Reading an antibody interface with an Actinomycetes antitoxin

The target, an antitoxin from Actinomycetes: MAVELGDAQRRLGELIERVNRDHTEIEIVSGSASAVLMSKAEYDALVETSYLLSSPANARRLMSALQSVRETATRRNDPSRAP

The starting binder, an antibody Fv: VH: QVQLVQSGAEVKKPGASVKVSCKASGYPLSSHLLSWVRQAPGQGLEWMGVIITPGLILYAQKLQGRVTMTTDTSTSTAYMELRSLRSDDTAVYYCARLSHKAMDVWGQGTTVTVSS VL: DIQMTQSPSSLSASVGDRVTITCRASEDVSSNLSWYQQKPGKAPKLLIYAASTLQTGVPSRFSGSGSGTDFTLTISSLQPEDFATYYCQQSYDLFTFGQGTKLEIK

Backbone model:
């Protein structure tokens, strides 16, 4: 969702509440520049996860775990497996 | 102030299960990774697993298949359940918040005693 | 799994002494190492992370050094409240603690 700078200035309190409630990002556009508004909790989680992934060994562990989760979800959501 | 407060002591028989809770206050539980660590009497610290997201958990290989870690974001509470308990599961169980891959905030610990 | 071996297993020292505890990793962990202090009946307390970064609120007499496989925790002038067990922990491949070093004050 993109919001023009003028609107963002008027609605900043509402937009902060929205990103924290909905866990969504908002793009704020000012001419040819833009910024992303996100909750601090979501930003902090990204930073902490990036620390974990900075090690190749941990990155491999995480990727293996993610693949297992995707394969399980795909089998359960696959229409060809439904009776 | 940032705190992790755990549930009270438990006494269990072999073969039973235990579920320990860890309530976070002073920060959003979802903003950091959370780990579980245990310490048997007179022994060192043993890492058990880390909750990265509610759907993505890494467990210590020794415990894989016997442990389940979950979160309830609506109550800011994490849970660790250990099944098929044995006497050598007697320990103090800690939850700990990760920051910079180190455990910067610890719960007070929950003593779990497994005896016949 | 990466194994962490601490040395010594225990030591006694006097107030004011300089104390050095070592930790050796079985594999190169770069700077992915932290140090903890644990007093009897209490949860561990983080002292050092990223091998050498002092945690907020930890006295400056504590310092950490090393990279790769060999790491050192130093207490420059031992205080009575430093009686505790000290643990290192690698975070390069999941998490592994050393076996601990018990520091007793004479």
């Amino acid at each position: 969702m993109a919001v023009e700078l003028g609107d963002a200035q008027r609605r900043l309190g509402e937009l902060i509440e929205r990103v924290n409630r909905d866990h969504t990002e908002i793009e704020i556009v000012s001419g040819s520049a833009s910024a992303v508004l996100m909750s601090k909790a979501e930003y902090d989680a990204l930073v902490e996860t990036s620390y974990l992934l900075s090690s190749p060994a941990n990155a491999r562990r995480l990727m293996s775990a993610l693949q297992s989760v995707r394969e399980t979800a795909t089998r359960r959501n696959d229409p060809s497996r439904a009776p | 102030q940032v705190q992790l407060v755990q549930s009270g002591a438990e006494v269990k028989k072999p073969g039973a299960s235990v579920k320990v809770s860890c309530k976070a206050s002073g920060y959003p539980l979802s903003s950091h990774l959370l780990s579980w660590v245990r310490q048997a009497p007179g022994q060192g610290l043993e890492w058990m697993g880390v909750i990265i997201t509610p759907g993505l958990i890494l467990y210590a290989q020794k415990l894989q298949g016997r442990v389940t870690m979950t979160t309830d974001t609506s109550t800011s509470t994490a849970y660790m359940e250990l099944r098929s308990l044995r006497s050598d599961d007697t320990a103090v169980y800690y939850c700990a918040r990760l920051s910079h891959k180190a455990m910067d905030v610890w719960g007070q610990g929950t003593t779990v005693t497994v005896s016949s | 799994d990466i194994q962490m071996t601490q040395s010594p297993s225990s030591l006694s020292a006097s107030v004011g002494d300089r104390v050095t505890i070592t930790c050796r990793a079985s594999e190169d962990v770069s700077s992915n190492l932290s140090w903890y202090q644990q007093k009897p009946g209490k949860a561990p307390k983080l002292l050092i992370y990223a091998a050498s970064t002092l945690q907020t609120g930890v006295p400056s007499r504590f310092s950490g050094s090393g990279s790769g496989t060999d790491f050192t925790l130093t207490i420059s002038s031992l205080q009575p409240e430093d009686f505790a067990t000290y643990y290192c922990q690698q975070s390069y491949d999941l998490f592994t603690f050393g076996q601990g070093t018990k520091l007793e004050i004479k």

The site is a largely helical stretch of the target from Ala41 to Val69, with Ser55 in a loop. The binder's heavy-chain loops meet the helices, while light-chain CDR-L3 lies against target residues 55 to 61. Numbering is sequential along each chain. All structures and effects here come from computational prediction, and none has been measured. Each variant is made from, and compared with, the current lead, initially the starting binder.

Does heavy-chain Leu56Phe improve recognition of the target? No, predicted recognition is unaffected. In CDR-H2, either side chain rests against target Leu62, Ala65 and Leu66. Heavy-chain Ile52 and Leu58 gain contact with Leu62, but leucine seems to serve this hydrophobic patch well enough, and it stays.

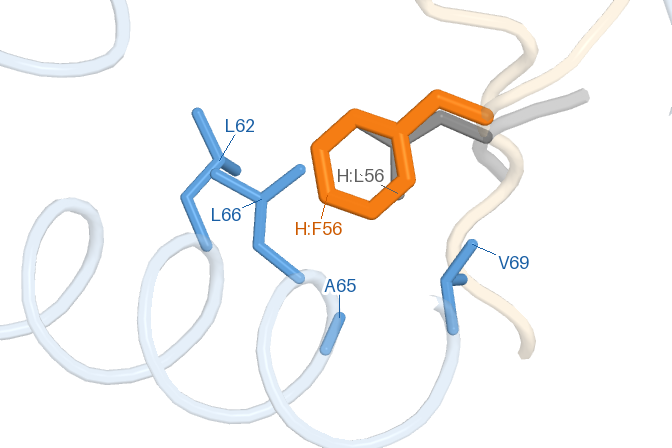
Heavy-chain Leu56Phe, with the old side chain gray, the new one orange, and target Leu62, Ala65, Leu66 and Val69 blue. These views use one predicted model apiece and draw its polar contacts as dashes; the text goes by what most predictions agree on, which may be fewer bonds.

Which binds more strongly, heavy-chain His100Arg or the current lead? The variant is predicted to be stronger and becomes the lead. Both CDR-H3 residues hydrogen-bond through their backbone to target Glu48, and both lie against and hydrogen-bond to target Tyr51. These unchanged contacts do not explain the gain.

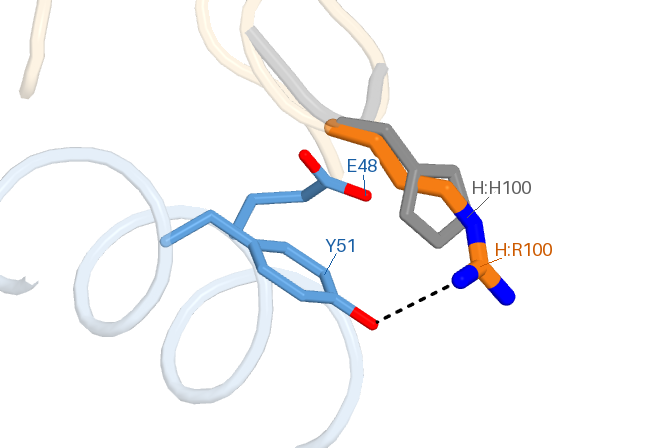
Heavy-chain His100Arg beside target Glu48 and Tyr51.

Does heavy-chain Arg100Glu weaken the interaction? No, the modelled interaction is essentially unaffected. Glutamate loses the hydrogen bond to target Tyr51 but still lies against it and keeps the backbone bond to Glu48. Since reversing the charge is tolerated, positive charge is unlikely to explain arginine's advantage over histidine. Arginine stays.

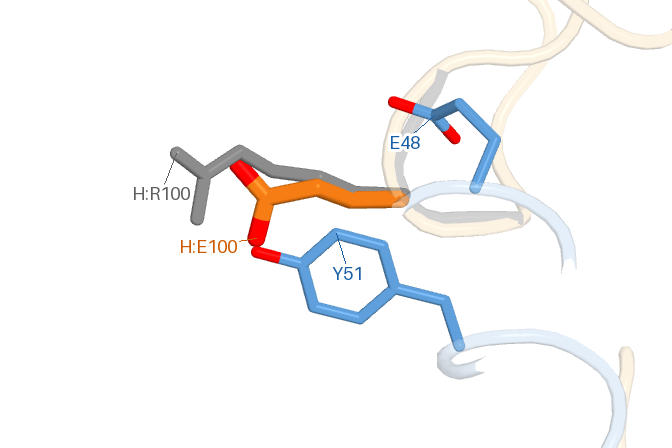
Heavy-chain Arg100Glu beside target Glu48 and Tyr51.

How does binding shift, if at all, with heavy-chain Lys101Asn? Predicted binding shifts upward, making this the lead. Asparagine retains lysine's contact with target Tyr51 and the hydrogen bond to its backbone, but gives up contact with Leu52 and a hydrogen bond to Ser54. Nearby, heavy-chain Ser99 gains a hydrogen bond to target Glu48. A short, neutral side chain may fit better here, where partly burying a charge could be costly.

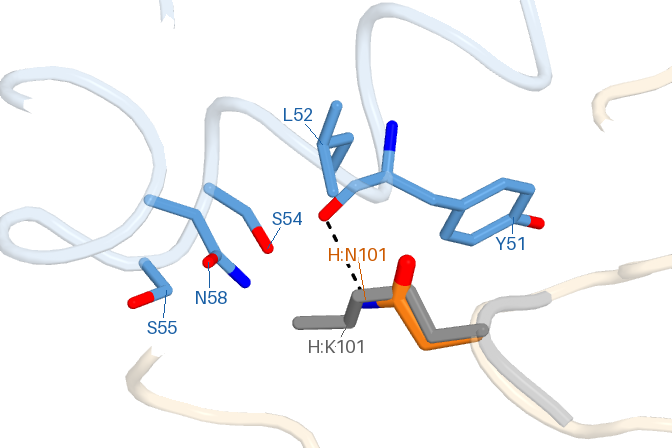
Heavy-chain Lys101Asn with target Tyr51, Leu52, Ser54, Ser55 and Asn58.

Is heavy-chain Ser99Lys an improvement or a regression? Neither; its predicted binding is on par, and serine stays. The hydrogen bond to target Glu48 disappears, and lysine only grazes that residue despite their opposite charges. The bond therefore seems dispensable.

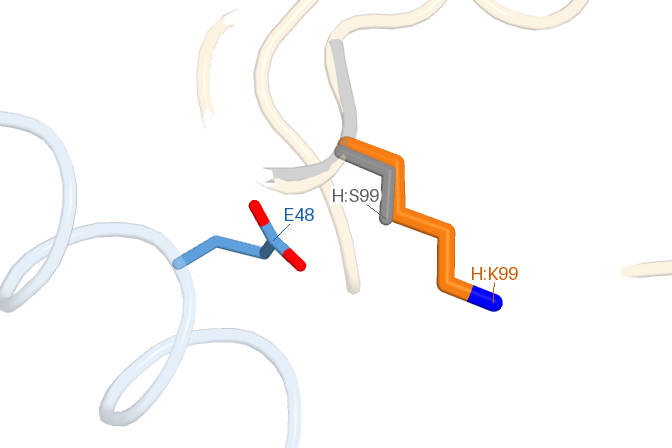
Heavy-chain Ser99Lys near target Glu48.

Which way does affinity move with light-chain Tyr92Gly? Computed affinity stays put. In CDR-L3, tyrosine covers target Ser55, Pro56 and Ala57 and makes backbone hydrogen bonds to Ser55 and Asn58. Glycine keeps only the bond to Ser55, suggesting that the ring contributes less than its coverage implies. The lead keeps tyrosine.

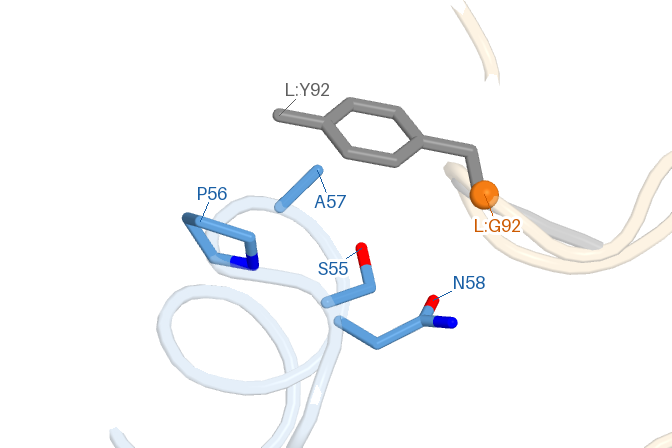
Light-chain Tyr92Gly with target Ser55, Pro56, Ala57 and Asn58.

Does heavy-chain Asn101Arg improve recognition? No, predicted recognition worsens sharply, so asparagine stays. Arginine keeps the interactions with target Tyr51 and restores lysine's reach to Leu52 and Ser54, while heavy-chain Ser99 loses its bond to Glu48. With both lysine and arginine trailing asparagine, a long, positive side chain appears ill suited to this uncharged patch.

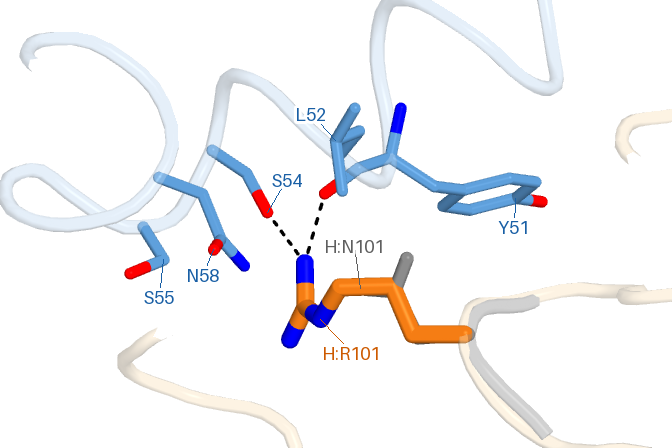
Heavy-chain Asn101Arg with target Tyr51, Leu52, Ser54, Ser55 and Asn58.

Which binds more strongly, heavy-chain Leu98Asn + Asn101Ala or the current lead? Neither; they are predicted to be equivalent, and the lead stands. Position 98 only skims target Glu48 either way. Ala101 loses the hydrogen bond to target Tyr51 and most of the contact, while light-chain Phe95 settles against target Leu52. Asparagine's bond seems unnecessary, at least in this combination.

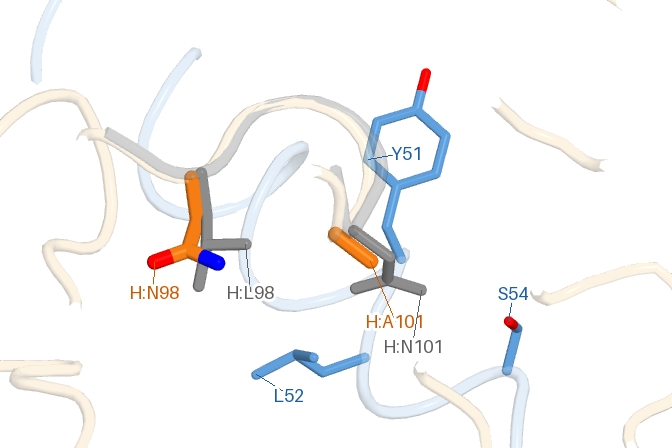
Heavy-chain Leu98Asn + Asn101Ala with target Tyr51, Leu52 and Ser54.

Does heavy-chain Gly55Ile weaken the interaction? No, the modelled interaction is essentially the same. Both CDR-H2 residues make only glancing contact with target Val69, so the added hydrophobic bulk probably finds little to bury against. Glycine stays.

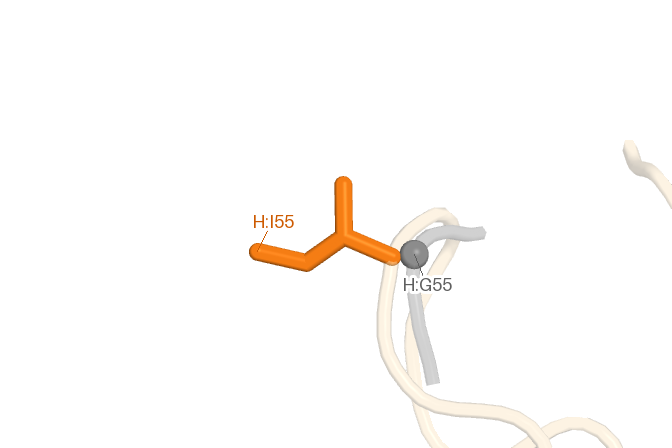
Heavy-chain Gly55Ile, with no target residue close enough to be drawn.

How does binding shift with heavy-chain Ser31Arg? Predicted binding shifts far downward, and serine stays. This CDR-H1 serine nestles against target Ala41 and shares a backbone hydrogen bond with Ala45. Arginine keeps that bond but trades Ala41 for a salt bridge with Asp44. Heavy-chain Pro28 also loses Ala41, and Ser99 its bond to Glu48. The bulk may disturb the loop's close fit, which a salt bridge does not repay.

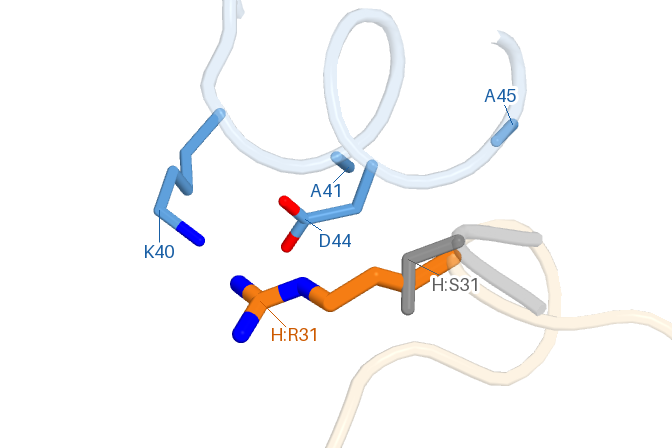
Heavy-chain Ser31Arg with target Lys40, Ala41, Asp44 and Ala45.

Is light-chain Asn32Phe an improvement or a regression? Neither; it is predicted to bind on par. The CDR-L1 asparagine has no lasting target contact, whereas phenylalanine reaches target Ser54 and Ser55. These small polar residues may offer a ring little reward. Asparagine stays.

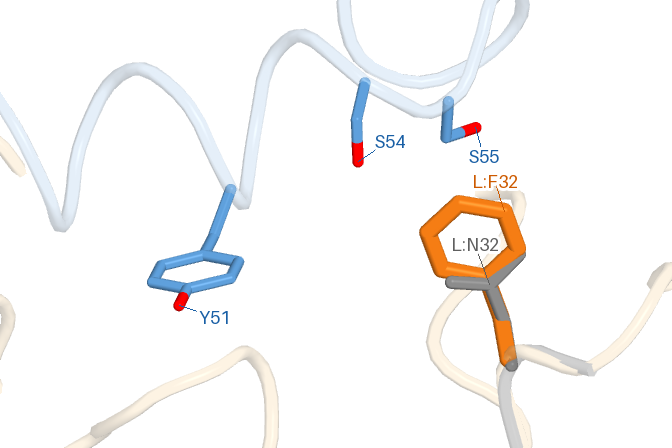
Light-chain Asn32Phe with target Tyr51, Ser54 and Ser55.

Which way does affinity move with heavy-chain Asn101Thr? Expected affinity holds level, and so the lead is unchanged. Threonine still touches target Tyr51 but loses the bond to its backbone, and heavy-chain Ser99 loses its bond to Glu48. Being compact and uncharged seems to matter more here than either bond.

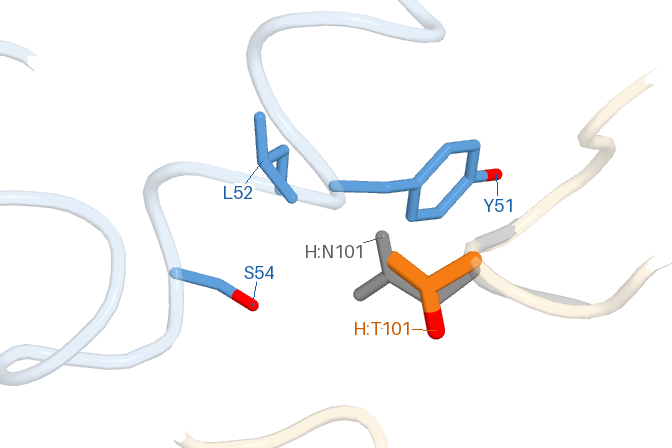
Heavy-chain Asn101Thr with target Tyr51, Leu52 and Ser54.

Does heavy-chain Asn101Phe + light-chain Tyr92Trp improve recognition? No, predicted recognition worsens, and the pair is dropped. Phe101 lies against target Tyr51 without the hydrogen bond, while Trp92 preserves tyrosine's contacts from Ser55 to Asn58. Excess bulk at 101 would fit the earlier variants, but neither mutation is tested alone.

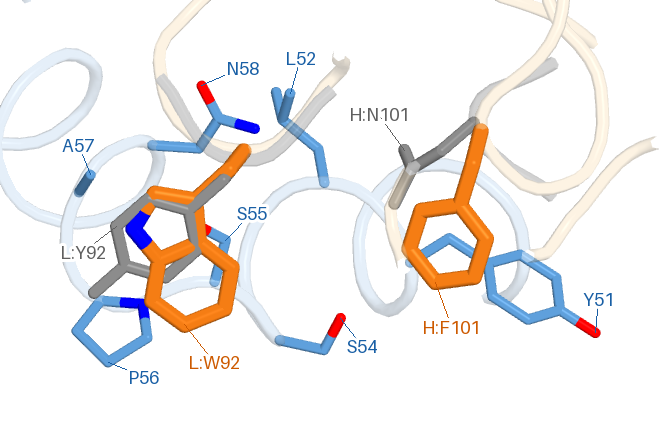
Heavy-chain Asn101Phe + light-chain Tyr92Trp with target Tyr51, Leu52 and Ser54 through Asn58.

Which binds more strongly, heavy-chain His32Lys + light-chain Phe95Leu or the current lead? The lead is predicted to be stronger and is kept. In CDR-H1, Lys32 adds a salt bridge to histidine's contact with target Glu48. In CDR-L3, Leu95 loses phenylalanine's faint touch on target Leu52, while heavy-chain Leu58 gains contact with target Arg61. Either mutation could be responsible, and the new salt bridge does not rescue the pair.

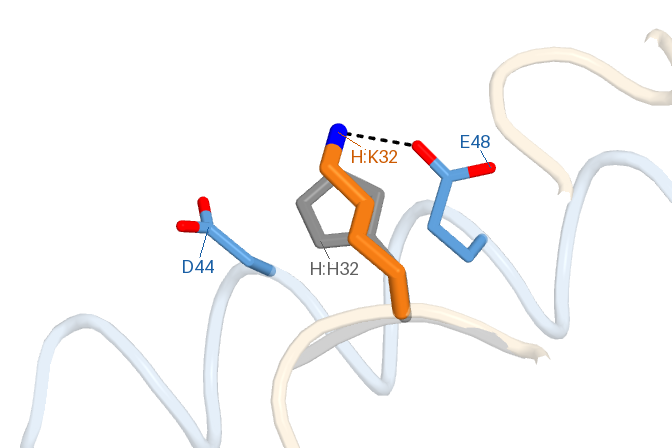
Heavy-chain His32Lys with target Asp44 and Glu48.

Does heavy-chain Ser30Val + Ser31Met weaken the interaction? Yes, the modelled interaction weakens greatly, so both serines stay. Ser30 brushes target Ala41 and Ala45, and valine only Ala45. Met31 keeps Ala41 and the backbone bond to Ala45 and extends to Asp44, while heavy-chain Leu58 gains Arg61. Crowding at 31 would echo the arginine result, though the contacts show no clear cause and valine may share the blame.

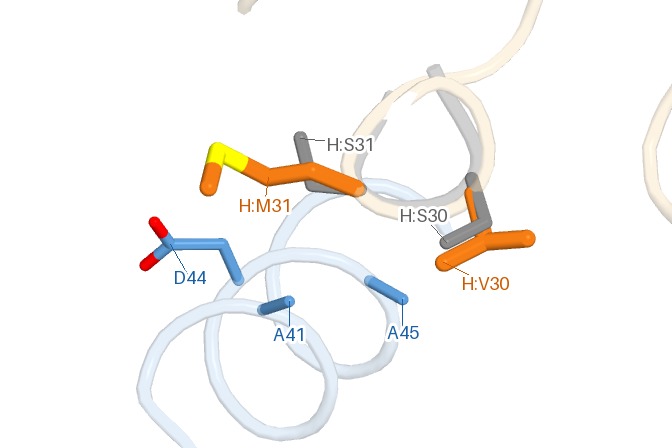
Heavy-chain Ser30Val + Ser31Met with target Ala41, Asp44 and Ala45.

How does binding shift with heavy-chain Leu33Phe + light-chain Leu94Tyr? Predicted binding shifts upward, and the pair becomes the lead. In CDR-H1, Leu33 contacts only target Glu48 at this stage, whereas phenylalanine spans Glu48, Thr49 and Leu52. In CDR-L3, Tyr94 keeps leucine's backbone bond to target Asn58 and its contact with Arg61. Heavy-chain His32 gains target Asp44 and Leu58 gains Arg61, while Ser99 loses its bond to Glu48. Fuller coverage of the helix is a plausible cause, but the credit belongs to the pair.

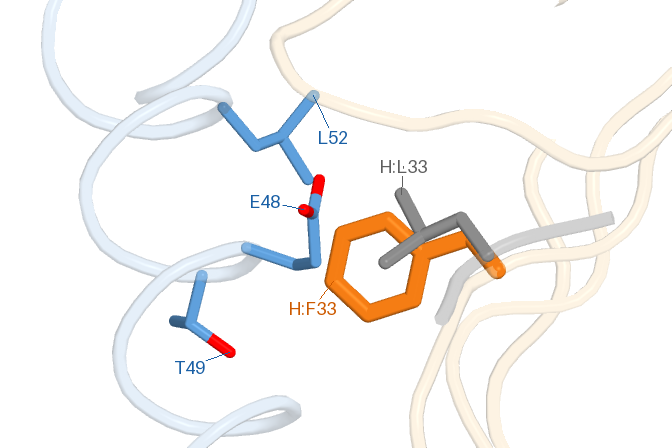
Heavy-chain Leu33Phe with target Glu48, Thr49 and Leu52.

Is heavy-chain Ser31Tyr an improvement or a regression? A large predicted regression, so serine stays. Tyrosine still touches target Ala41 but loses the backbone bond to Ala45. Heavy-chain Pro28 comes away from Ala41, and His32 from Asp44. Charged, hydrophobic and aromatic replacements have all fared badly here, pointing to size as the likely problem.

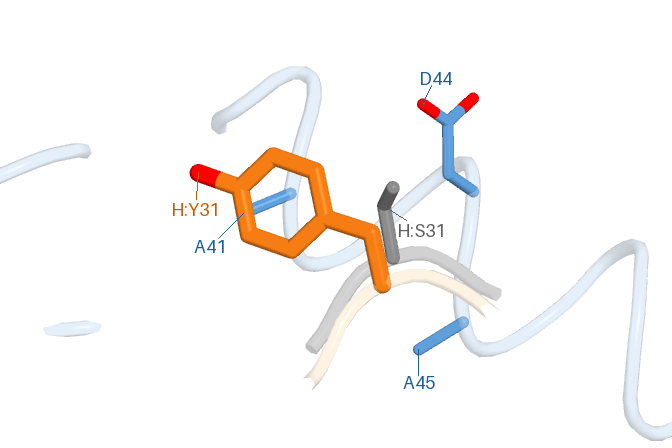
Heavy-chain Ser31Tyr with target Ala41, Asp44 and Ala45.

Which way does affinity move with heavy-chain Leu56Arg + light-chain Tyr92Thr? Computed affinity moves downward, and the lead stands. Arg56 loses target Ala65 and brings a charge next to Leu62 and Leu66. Thr92 keeps the backbone bonds to target Ser55 and Asn58 but loses the ring's coverage. Since glycine was tolerated at 92 in an earlier lead, arginine is the likelier cause, though it is not tested alone.

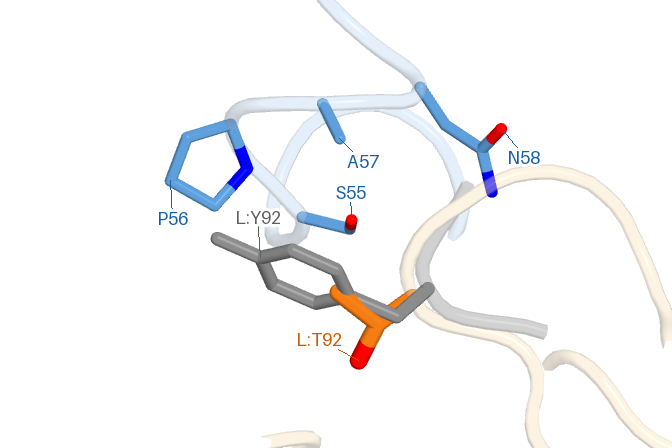
Light-chain Tyr92Thr with target Ser55, Pro56, Ala57 and Asn58.

The best design carries heavy-chain Leu33Phe + His100Arg + Lys101Asn and light-chain Leu94Tyr. It is predicted to bind far better than the starting binder, with a confidently modelled interface.

Its sequence: VH: QVQLVQSGAEVKKPGASVKVSCKASGYPLSSHFLSWVRQAPGQGLEWMGVIITPGLILYAQKLQGRVTMTTDTSTSTAYMELRSLRSDDTAVYYCARLSRNAMDVWGQGTTVTVSS VL: DIQMTQSPSSLSASVGDRVTITCRASEDVSSNLSWYQQKPGKAPKLLIYAASTLQTGVPSRFSGSGSGTDFTLTISSLQPEDFATYYCQQSYDYFTFGQGTKLEIK

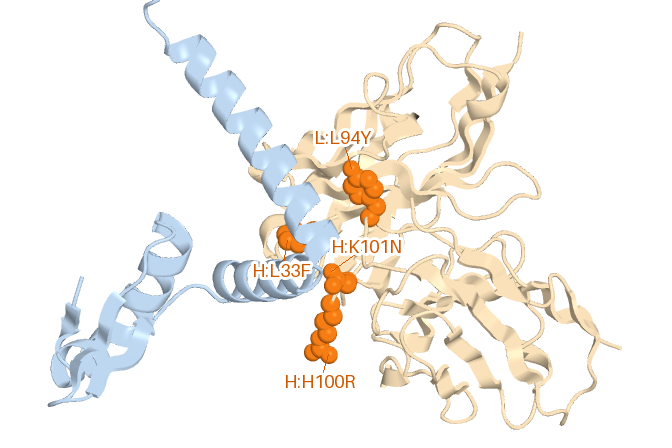
The final complex, with the target pale blue, the binder pale orange and side chains that differ from the start as orange spheres.

Against this target, the predictions favor a small residue at heavy-chain 31, close to target Ala41 and Ala45, and a compact, uncharged one at heavy-chain 101, beside target Tyr51. At heavy-chain 100, which contacts target Glu48 and Tyr51, arginine is preferred to histidine, though glutamate does about as well. Leucine or phenylalanine at heavy-chain 56 suits the hydrophobic patch of target Leu62, Ala65 and Leu66.

They also favor, as a pair, aromatic rings at heavy-chain 33, over target Glu48, Thr49 and Leu52, and light-chain 94, against target Arg61. CDR-L3 holds target Ser55 and Asn58 through backbone bonds, with little demand on the side chain at 92, while light-chain Asp93 forms an untested salt bridge to Arg61. The features to avoid are bulk at heavy-chain 31, long positive side chains at 101 and probably charge at 56. An added contact or salt bridge is not, by itself, a reason to expect tighter binding.